The site on this DUF3489 domain-containing protein from Phyllobacteriaceae posed a problem of mixed chemistry. A binder had to meet arginines on a helix, a strand with both polar and hydrophobic side chains, and acidic loops, all with one surface.

Target sequence: MQKSTKANVILKKLRMTRGATVAQMMEATDWQSHSVRGFLSAVVRKKLDLNLVSEVGRDGQRRYRILDEDAGGAS

Starting nanobody: QVQLVESGGGLVQAGGSLRLSCAASGYTSSIYTIGWYRQAPGKERELVAGINWRSGRTYYADSVKGRFTISRDNAKNTVYLQMNSLKPEDTAVYYCAALDLDDVDKQYWGQGTQVTVSS

Predicted starting complex, target first:
């Protein structure tokens, strides 16, 4: 399996409690905005099937983060 | 386009239970997750619980773990939030929201339903 350093950087940021903005992920990878968004949809959500959520904070910025999979009470 | 309709809110005494429903209609194949958010007066909207539409995996905020259970009825495109052991601090407007599978910036919101927990 080939491991991408830039993909792993994004995944680490997304697993942090505060997550990351698109701008932060662009800065960390030197990717354009559309490439970051494509990675989030095609790889994180579809290929890896991770729980990637987002919401707009008080500062008006959308933050993306991966939530823990095994939150109790699952049915 | 996806439409979300919440129901099931109301007034309940502390320690009681309430079940919220979120019915999804329209182009529901575009749904990635459905989640419940809540906003109490003077506070920011916060994520309460959610369910991945494809995998069925669930997630919960720490403040509701063990008390709230999210589930879905695949046949009816409906998500439920069973709220047990309710506390006054659970009082809020509860919103259902869906995230889009392909457009990570797109989301859909319901109108909100009031939940009031009295002592």
């Amino acid at each position: 399996m080939q491991k991408s350093t830039k993909a792993n950087v994004i995944l680490k940021k997304l697993r942090m409690t505060r997550g990351a903005t698109v701008a932060q992920m662009m800065e960390a990878t030197d990717w354009q905005s559309h490439s970051v968004r494509g990675f989030l949809s095609a790889v994180v959500r579809k290929k890896l099937d991770l729980n990637l959520v987002s919401e707009v904070g008080r500062d008006g910025q959308r933050r993306y983060r991966i939530l823990d999979e095994d939150a109790g009470g699952a049915s | 386009q996806v439409q979300l309709v919440e129901s099931g809110g109301g007034l309940v005494q502390a320690g009681g239970s309430l079940r919220l429903s979120c019915a999804a209609s329209g182009y529901t194949s575009s749904i990635y997750t459905i989640g419940w958010y809540r906003q109490a007066p003077g506070k920011e909207r916060e994520l309460v619980a959610g369910i991945n539409w494809r995998s069925g995996r669930t997630y919960y905020a720490d403040s509701v773990k063990g008390r709230f259970t999210i589930s879905r009825d695949n046949a009816k495109n409906t998500v439920y939030l069973q709220m047990n052991s309710l506390k006054p601090e659970d009082t809020a407007v509860y919103y259902c929201a869906a995230l889009d599978l392909d457009d990570v910036d797109k989301q859909y919101w319901g109108q909100g339903t009031q939940v009031t927990v009295s002592s």

Every structure and outcome here reflects a prediction of the interface, and none was measured in a laboratory. Numbering runs sequentially along each chain, not by an antibody scheme. Substituted residues belong to the nanobody, and their contact partners to the target. Each variant was built on the parent, the best design up to that point.

## Variant 1

Serine went in place of Thr33, histidine in place of Asn52 and glutamate in place of Leu99. Thr33 in CDR1 had no steady contact, Asn52 in CDR2 hydrogen-bonded to target Asn51, and Leu99 in CDR3 rested on Val53.

With these in place, predicted binding rose, and the variant became the parent. Ser33 bonded to target Asn51, while His52 lay against it and bonded to Asp49. Glu99 kept the Val53 contact, adding a salt bridge to target Arg45 and a bond to the Ser54 backbone. The richer polar network probably helped, though no single substitution could be credited.

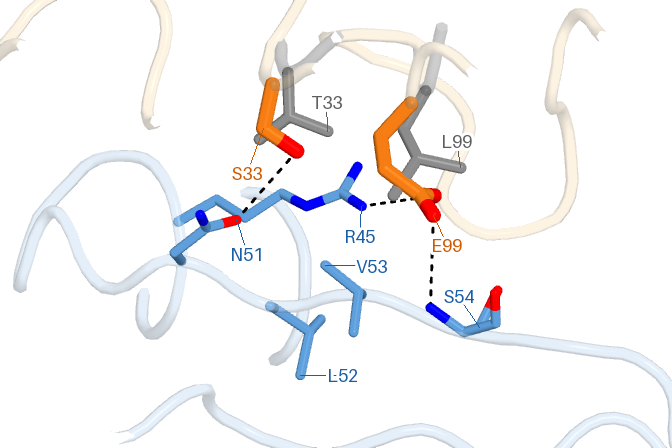
Glutamate in place of Leu99 and serine in place of Thr33 near target Arg45, Asn51 and Val53, with old side chains gray, new ones orange and the target blue. Only one of the repeated predictions is pictured each time, with dashes for its possible hydrogen bonds; a bond that most other predictions lack is treated as absent in the text.

## Variant 2

CDR3 received serine in place of Asp102, which paired with target Lys46, and lysine in place of Gln107, which hydrogen-bonded to Arg62 and the Ser54 backbone.

The pair unfavorably shifted predicted binding. No reliable pose emerged. Removing an acid and adding a base near positive target residues may have been responsible.

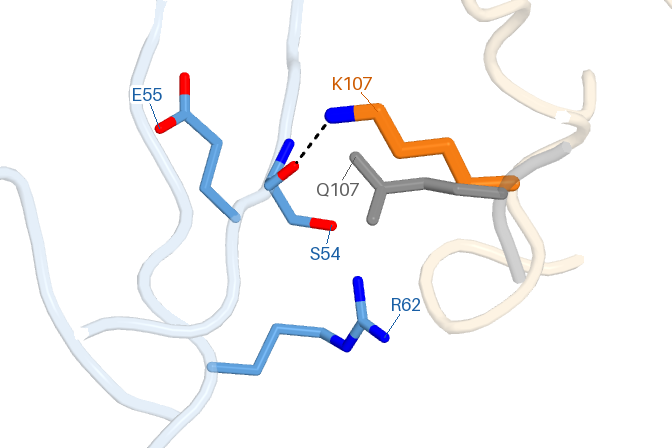
Lysine in place of Gln107 near target Ser54, Glu55 and Arg62.

## Variant 3

CDR1 took glycine in place of Tyr32 and lysine in place of Ser33. Tyr32 lay against target Arg45 and Leu50 and bonded to both backbones, while Ser33 bonded to Asn51.

This form was predicted to perform far worse than the parent, and its placement was uncertain. Glycine could not supply the ring's packing, and lysine was perhaps too long for serine's space.

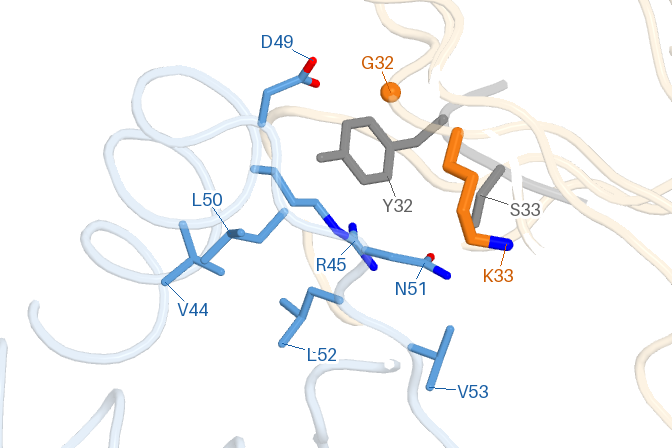
Glycine in place of Tyr32 and lysine in place of Ser33 near target Arg45, Leu50 and Asn51.

## Variant 4

This variant carried glutamate in place of Arg57, tryptophan in place of Tyr59 and leucine in place of Asp103. In CDR2, Arg57 formed salt bridges with target Asp49 and Glu69, and Tyr59 rested on Leu67. Asp103 only grazed target Arg45.

Predicted affinity went down sharply, with no dependable pose. An acid facing two target acids was a plausible cause.

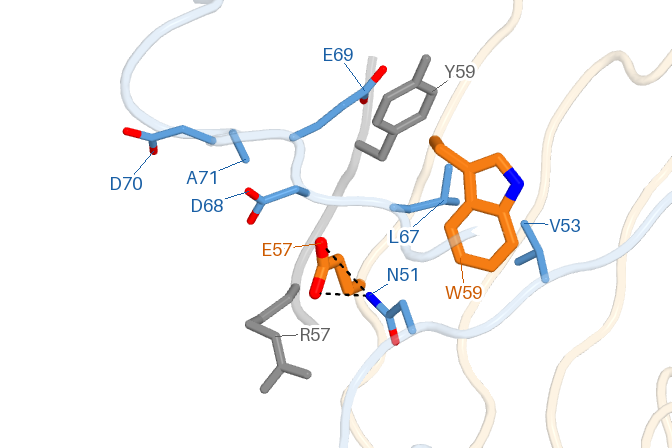
Glutamate in place of Arg57 and tryptophan in place of Tyr59 near target Leu67 and Glu69.

## Variant 5

Leucine went in place of Gly56, lysine in place of Glu99 and tyrosine in place of Gln107. Gly56 had no steady partner, Glu99 engaged target Arg45, Val53 and Ser54, and Gln107 bonded to Ser54 and Arg62.

Modelled engagement likely faded greatly, and the complex could not be placed confidently. Lysine at 99 may have turned attraction to target Arg45 into repulsion.

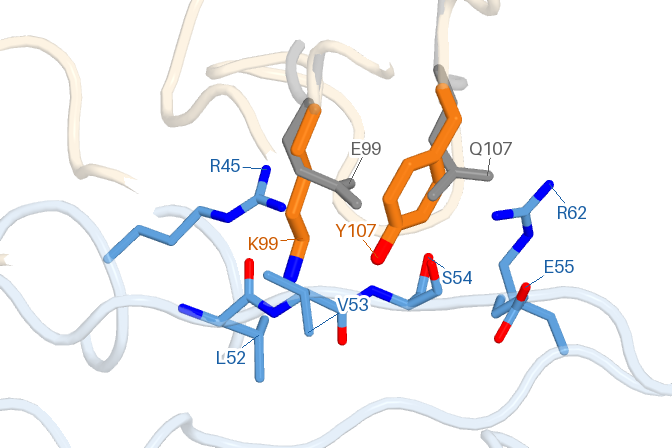
Lysine in place of Glu99 and tyrosine in place of Gln107, laid onto the parent's pose near target Arg45 and Arg62.

## Variant 6

The substitutions were tyrosine in place of His52, valine in place of Tyr59 and tyrosine in place of Glu99. The old residues touched target Asp49 and Asn51, Leu67, and Arg45, Val53 and Ser54, respectively.

This binder was predicted to engage far less tightly than the parent and had no settled pose. Two bulky rings may have disrupted the polar network, while valine offered less reach toward target Leu67.

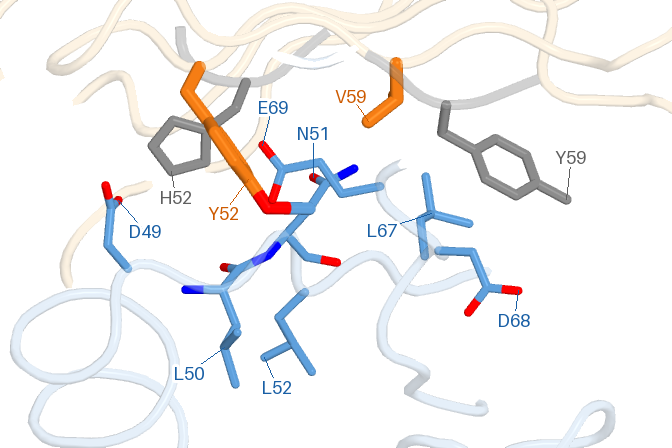
Tyrosine in place of His52 and valine in place of Tyr59 near target Asp49, Asn51 and Leu67.

## Variant 7

Glutamate went in place of Tyr32, serine in place of Arg57 and glycine in place of Asp100. Tyr32 held target Arg45 and Leu50, Arg57 paired with Asp49 and Glu69, and Asp100 bonded through its backbone to Arg45.

With these in place, predicted binding fell steeply, leaving no trustworthy pose. Losing the ring probably hurt, and glycine may have loosened CDR3.

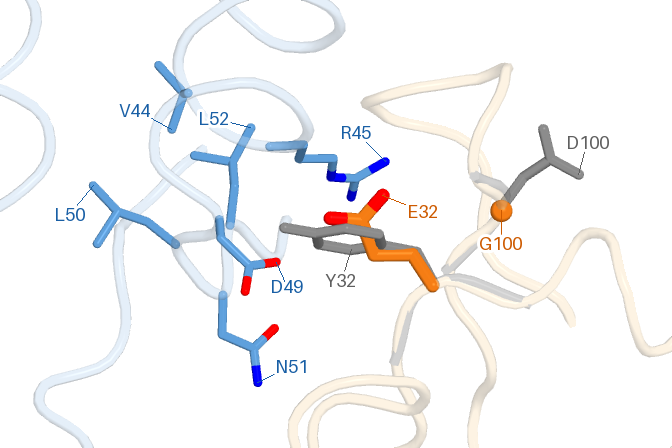
Glutamate in place of Tyr32 and glycine in place of Asp100, laid onto the parent's pose near target Arg45 and Leu50.

## Variant 8

This variant had methionine in place of Ile34 in CDR1 and histidine in place of Ser55 in CDR2. Neither old residue touched the target steadily.

The pair favorably shifted predicted binding and was carried forward. Met34 made no steady contact, but His55 packed against and bonded to target Asp49, which the nanobody's His52 also gripped more fully. Surrounding that acid with hydrogen-bond donors plausibly outweighed the loss of the salt bridges from nanobody Arg57 to Asp49 and from Asp102 to Lys46.

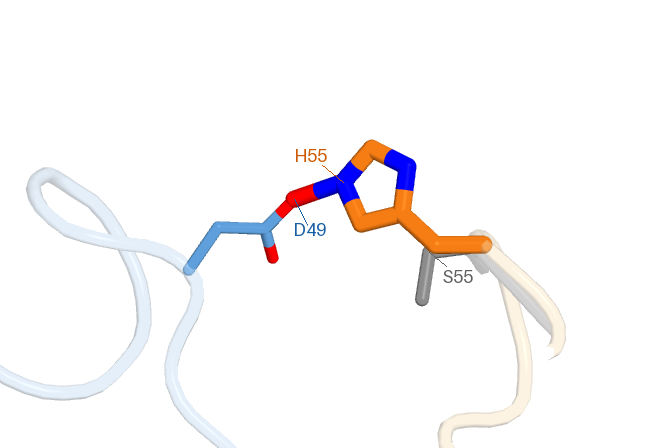
Histidine in place of Ser55 beside target Asp49.

## Variant 9

Phenylalanine went in place of both Tyr32 and Arg54, and tryptophan in place of Leu101. Tyr32 held target Arg45 and Leu50, Arg54 paired with Asp49, and Leu101 only brushed Arg45.

This form was predicted to perform far worse than the parent, without a reliable pose. Removing both a hydroxyl and a charge probably stripped away useful polar contacts.

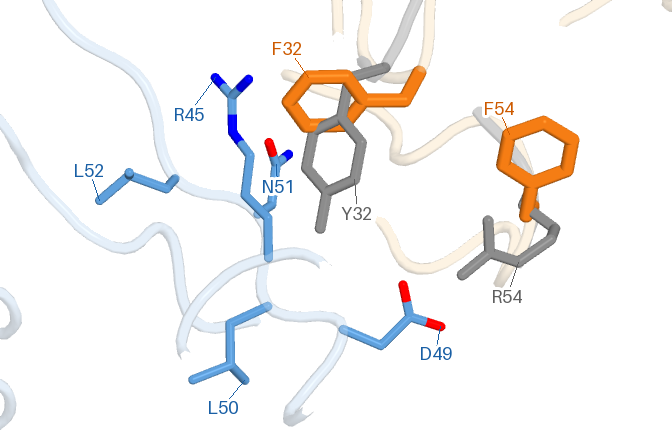
Phenylalanine in place of Tyr32 and Arg54, laid onto the parent's pose near target Arg45, Asp49 and Leu50.

## Variant 10

The substitutions were serine in place of His55, aspartate in place of Glu99 and lysine in place of Gln107. His55 bonded to target Asp49, Glu99 engaged Arg45, Val53 and Ser54, and Gln107 bonded to Ser54 and Arg62.

Predicted affinity stayed about the same, and the parent was retained. Ser55 had no steady contact, and Asp99 kept target Val53 and Ser54 but lost the salt bridge. Lys107 bonded to the Ser54 backbone and lay along Ser54 and Glu55, perhaps compensating. This lysine, also present in variant 2, could therefore be tolerated.

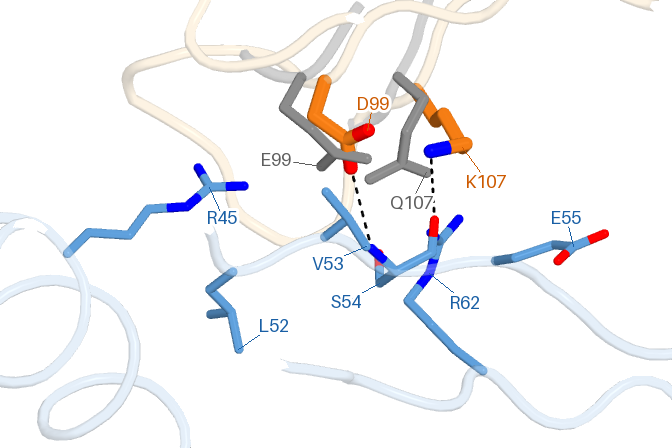
Aspartate in place of Glu99 and lysine in place of Gln107 near target Arg45, Ser54 and Glu55.

## Variant 11

Glycine went in place of Tyr32, serine in place of His55 and leucine in place of Glu99. Tyr32 and Glu99 both engaged target Arg45, and His55 held Asp49.

Modelled engagement likely faded greatly, and no pose was convincing. Since Ser55 had just been tolerated, losing two partners of target Arg45 seemed the likelier cause.

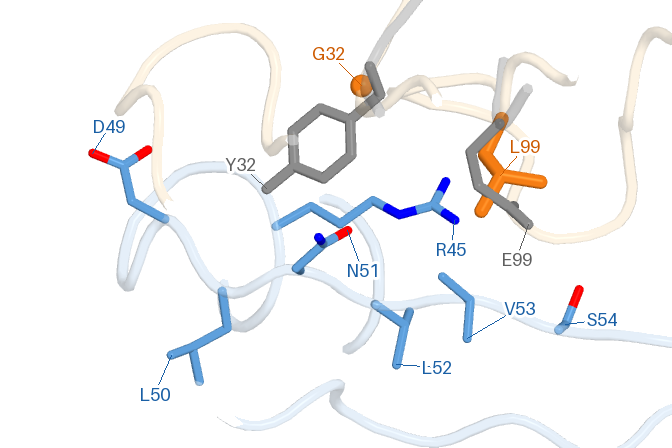
Leucine in place of Glu99 and glycine in place of Tyr32 near target Arg45, Leu50 and Val53.

## Variant 12

CDR3 took leucine in place of Glu99, a partner of target Arg45, Val53 and Ser54, and arginine in place of Gln107, which bonded to Ser54 and Arg62.

This binder was predicted to engage far less tightly than the parent, with its position unresolved. Unlike variant 10, it added a base without keeping an acid at 99, which may have suited the target's arginines poorly.

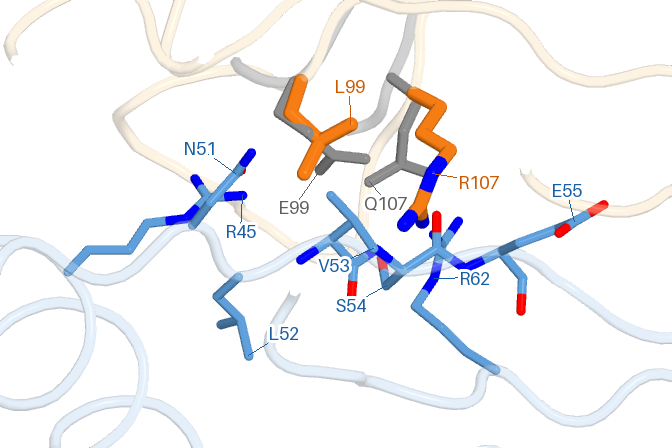
Leucine in place of Glu99 and arginine in place of Gln107, laid onto the parent's pose near target Arg45 and Arg62.

## Variant 13

Phenylalanine went in place of both Tyr32 and Leu101, and glutamine in place of Val104. Tyr32 held target Arg45 and Leu50, and Leu101 grazed Arg45. Val104 in CDR3 nestled among Leu40, Ser41, Arg45, Leu52 and Tyr64 and bonded through its backbone to Ser54.

With these in place, predicted binding fell steeply. The pose shifted, Gln104 found no steady contact, and Phe101 remained marginal. Phe32 still lay on target Arg45 but made no hydrogen bonds. A polar amide probably suited valine's largely hydrophobic pocket badly, and the missing hydroxyl may have compounded this.

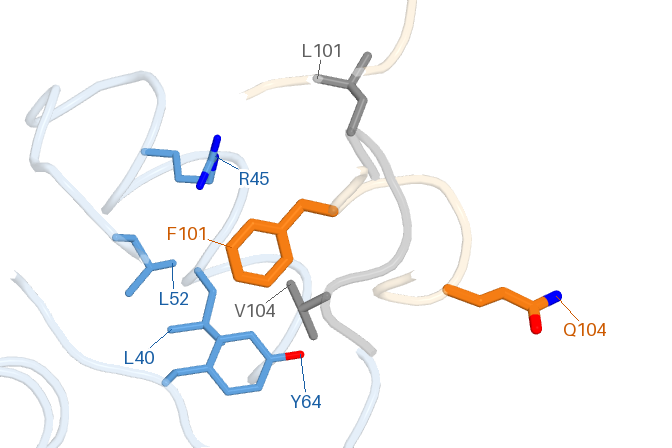
Glutamine in place of Val104 and phenylalanine in place of Leu101 near target Leu40, Leu52 and Tyr64, with the parent laid onto the new pose.

## Variant 14

This variant had glutamine in place of Gly50, tyrosine in place of Ile51 and aspartate in place of Leu101. All three old contacts were faint: Gly50 with target Asn51 and Leu67, Ile51 with Asn51, and Leu101 with Arg45.

The set shifted predicted binding very unfavorably. Tyr51 and Asp101 contributed little contact. Gln50 bonded to target Asn51, but nanobody Ser33 lost its bond there and Tyr32 lost its packing on Leu50, suggesting that added bulk disturbed the neighboring network.

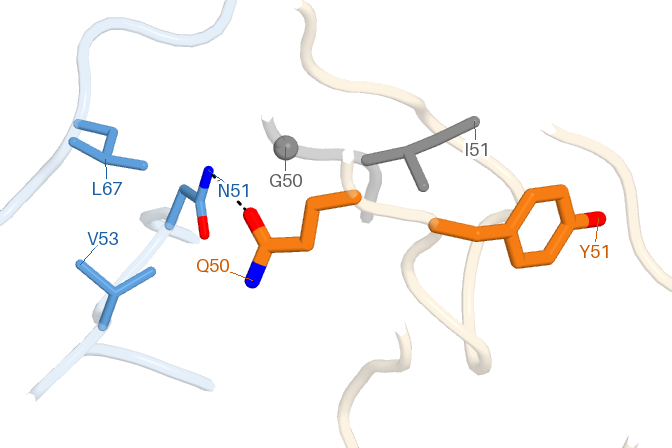
Glutamine in place of Gly50 and tyrosine in place of Ile51 near target Asn51 and Leu67.

## Variant 15

Threonine in place of Ser33, asparagine in place of His52 and leucine in place of Glu99 restored three starting residues. Ser33 bonded to target Asn51, His52 held Asp49 and Asn51, and Glu99 engaged Arg45, Val53 and Ser54.

This form was predicted to perform worse than the parent. Thr33 only skimmed target Asn51, Asn52 bonded to Asn51 alone, and Leu99 kept just Val53. The thinner network supported the value of variant 1's substitutions as a group.

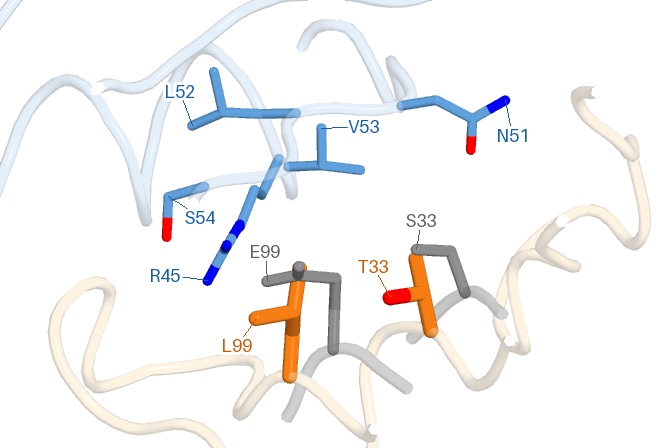
Leucine in place of Glu99 and threonine in place of Ser33 near target Arg45, Asn51 and Val53.

## Variant 16

Aspartate went in place of Ser33, arginine in place of Asp102 and isoleucine in place of Val104. Ser33 bonded to target Asn51, Asp102 had no steady partner, and Val104 filled the pocket by Leu52 and Tyr64.

Predicted affinity went down sharply, and no clear pose was found. Arginine near the basic target helix, crowding by isoleucine or a new charge beside target Asn51 could each have contributed.

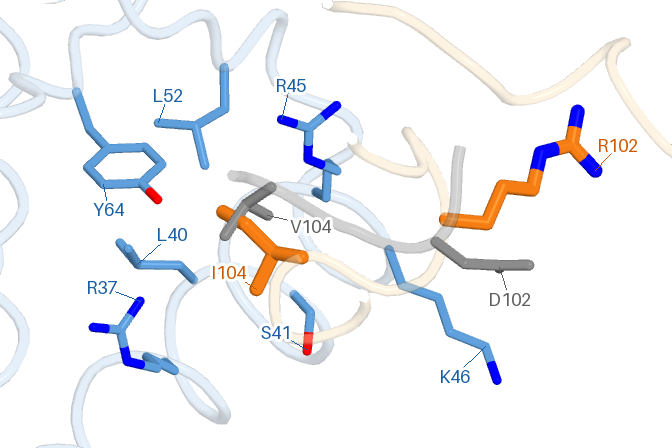
Isoleucine in place of Val104 and arginine in place of Asp102 near target Lys46, Leu52 and Tyr64.

## Variant 17

The substitutions were isoleucine in place of Trp53, tryptophan in place of Arg57 and alanine in place of Leu101. In this parent, neither Trp53 nor Arg57 had a steady contact, and Leu101 grazed target Arg45.

Modelled engagement likely intensified, and this variant became the parent. Trp57 lay against and hydrogen-bonded to target Glu69, and the backbone of nanobody Tyr60 gained a bond to Asp70. Ile53 and Ala101 added no contacts. The indole, offering both a broad face and a donor, was a plausible but untested source of the gain.

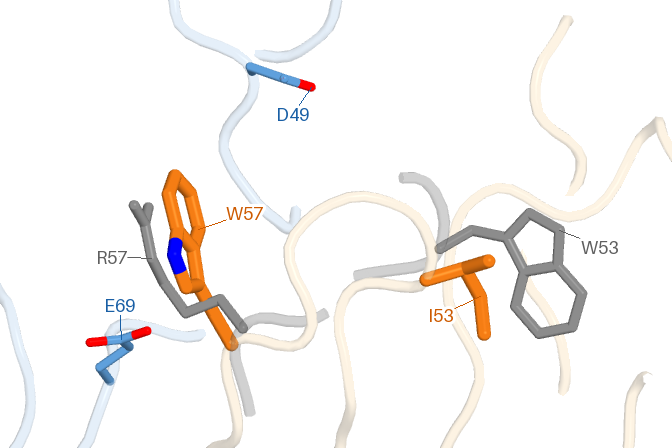
Tryptophan in place of Arg57 and isoleucine in place of Trp53 near target Asp49 and Glu69.

## Variant 18

Leucine went in place of Ser33, which bonded to target Asn51, and tryptophan in place of Asp100, whose backbone bonded to Arg45.

This binder was predicted to engage far less tightly than the parent. Trp100 kept the backbone bond, while Leu33 traded target Asn51 for packing on Val53. Nanobody Tyr32 lost its bonds to Arg45 and Asp49 and its packing on Leu50, so the larger residues may have displaced it.

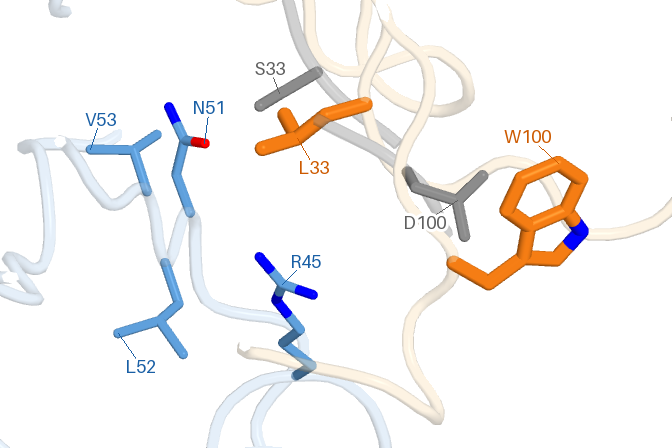
Leucine in place of Ser33 and tryptophan in place of Asp100 near target Arg45, Asn51 and Val53.

## Variant 19

This variant carried serine in place of Arg54, histidine in place of Trp57 and proline in place of Asp100. The old residues engaged target Asp49, Glu69 and Arg45, respectively.

With these in place, predicted binding fell steeply. Ser54 of the nanobody lost the salt bridge, His57 touched target Glu69 without bonding, and Pro100 kept the backbone bond. Nanobody Tyr60 and Glu99 also lost bonds to Asp70 and Ser54, respectively. A weaker hold on the acidic loops probably contributed.

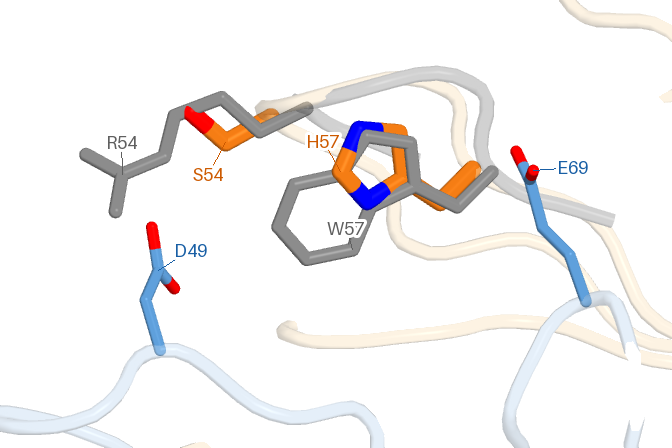
Histidine in place of Trp57 and serine in place of Arg54 near target Asp49 and Glu69.

## The overall best and what the site favored

Variant 17 was the best design, predicted to bind far better than the start, with moderate confidence in its interface. It had gained Ser33, Met34, His52, Ile53, His55, Trp57, Glu99 and Ala101.

Final sequence: QVQLVESGGGLVQAGGSLRLSCAASGYTSSIYSMGWYRQAPGKERELVAGIHIRHGWTYYADSVKGRFTISRDNAKNTVYLQMNSLKPEDTAVYYCAAEDADDVDKQYWGQGTQVTVSS

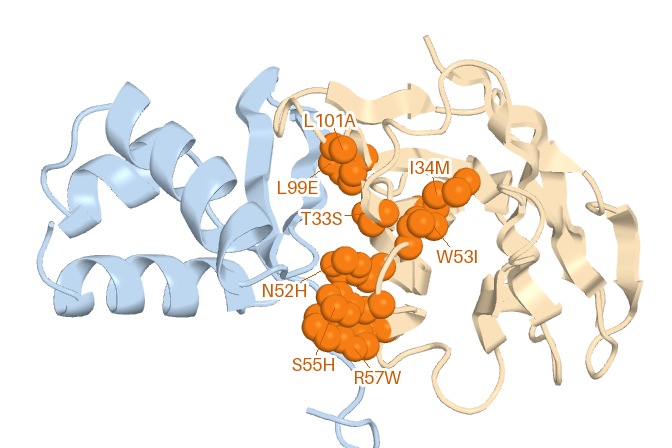
The final complex, with the target pale blue, the nanobody pale orange and side chains that differ from the start as orange spheres.

Because substitutions always came in groups, individual preferences remained inferences. Around target Arg45, Leu50 and Asn51, the predictions favored tyrosine at nanobody position 32, a small hydroxyl at 33 and an acid at 99. At the target's acidic loops they favored donors: His52, Arg54 and, less strictly, His55 around Asp49, with Trp57 against Glu69. In CDR3, compact Val104 suited the pocket by target Leu52 and Tyr64, while Asp105, never varied, paired with Arg37 and Arg62.

The predictions disfavored variants that replaced nanobody Tyr32, Asp100 or Val104, enlarged positions 33 or 50, removed the acid at 99, or set like charges face to face.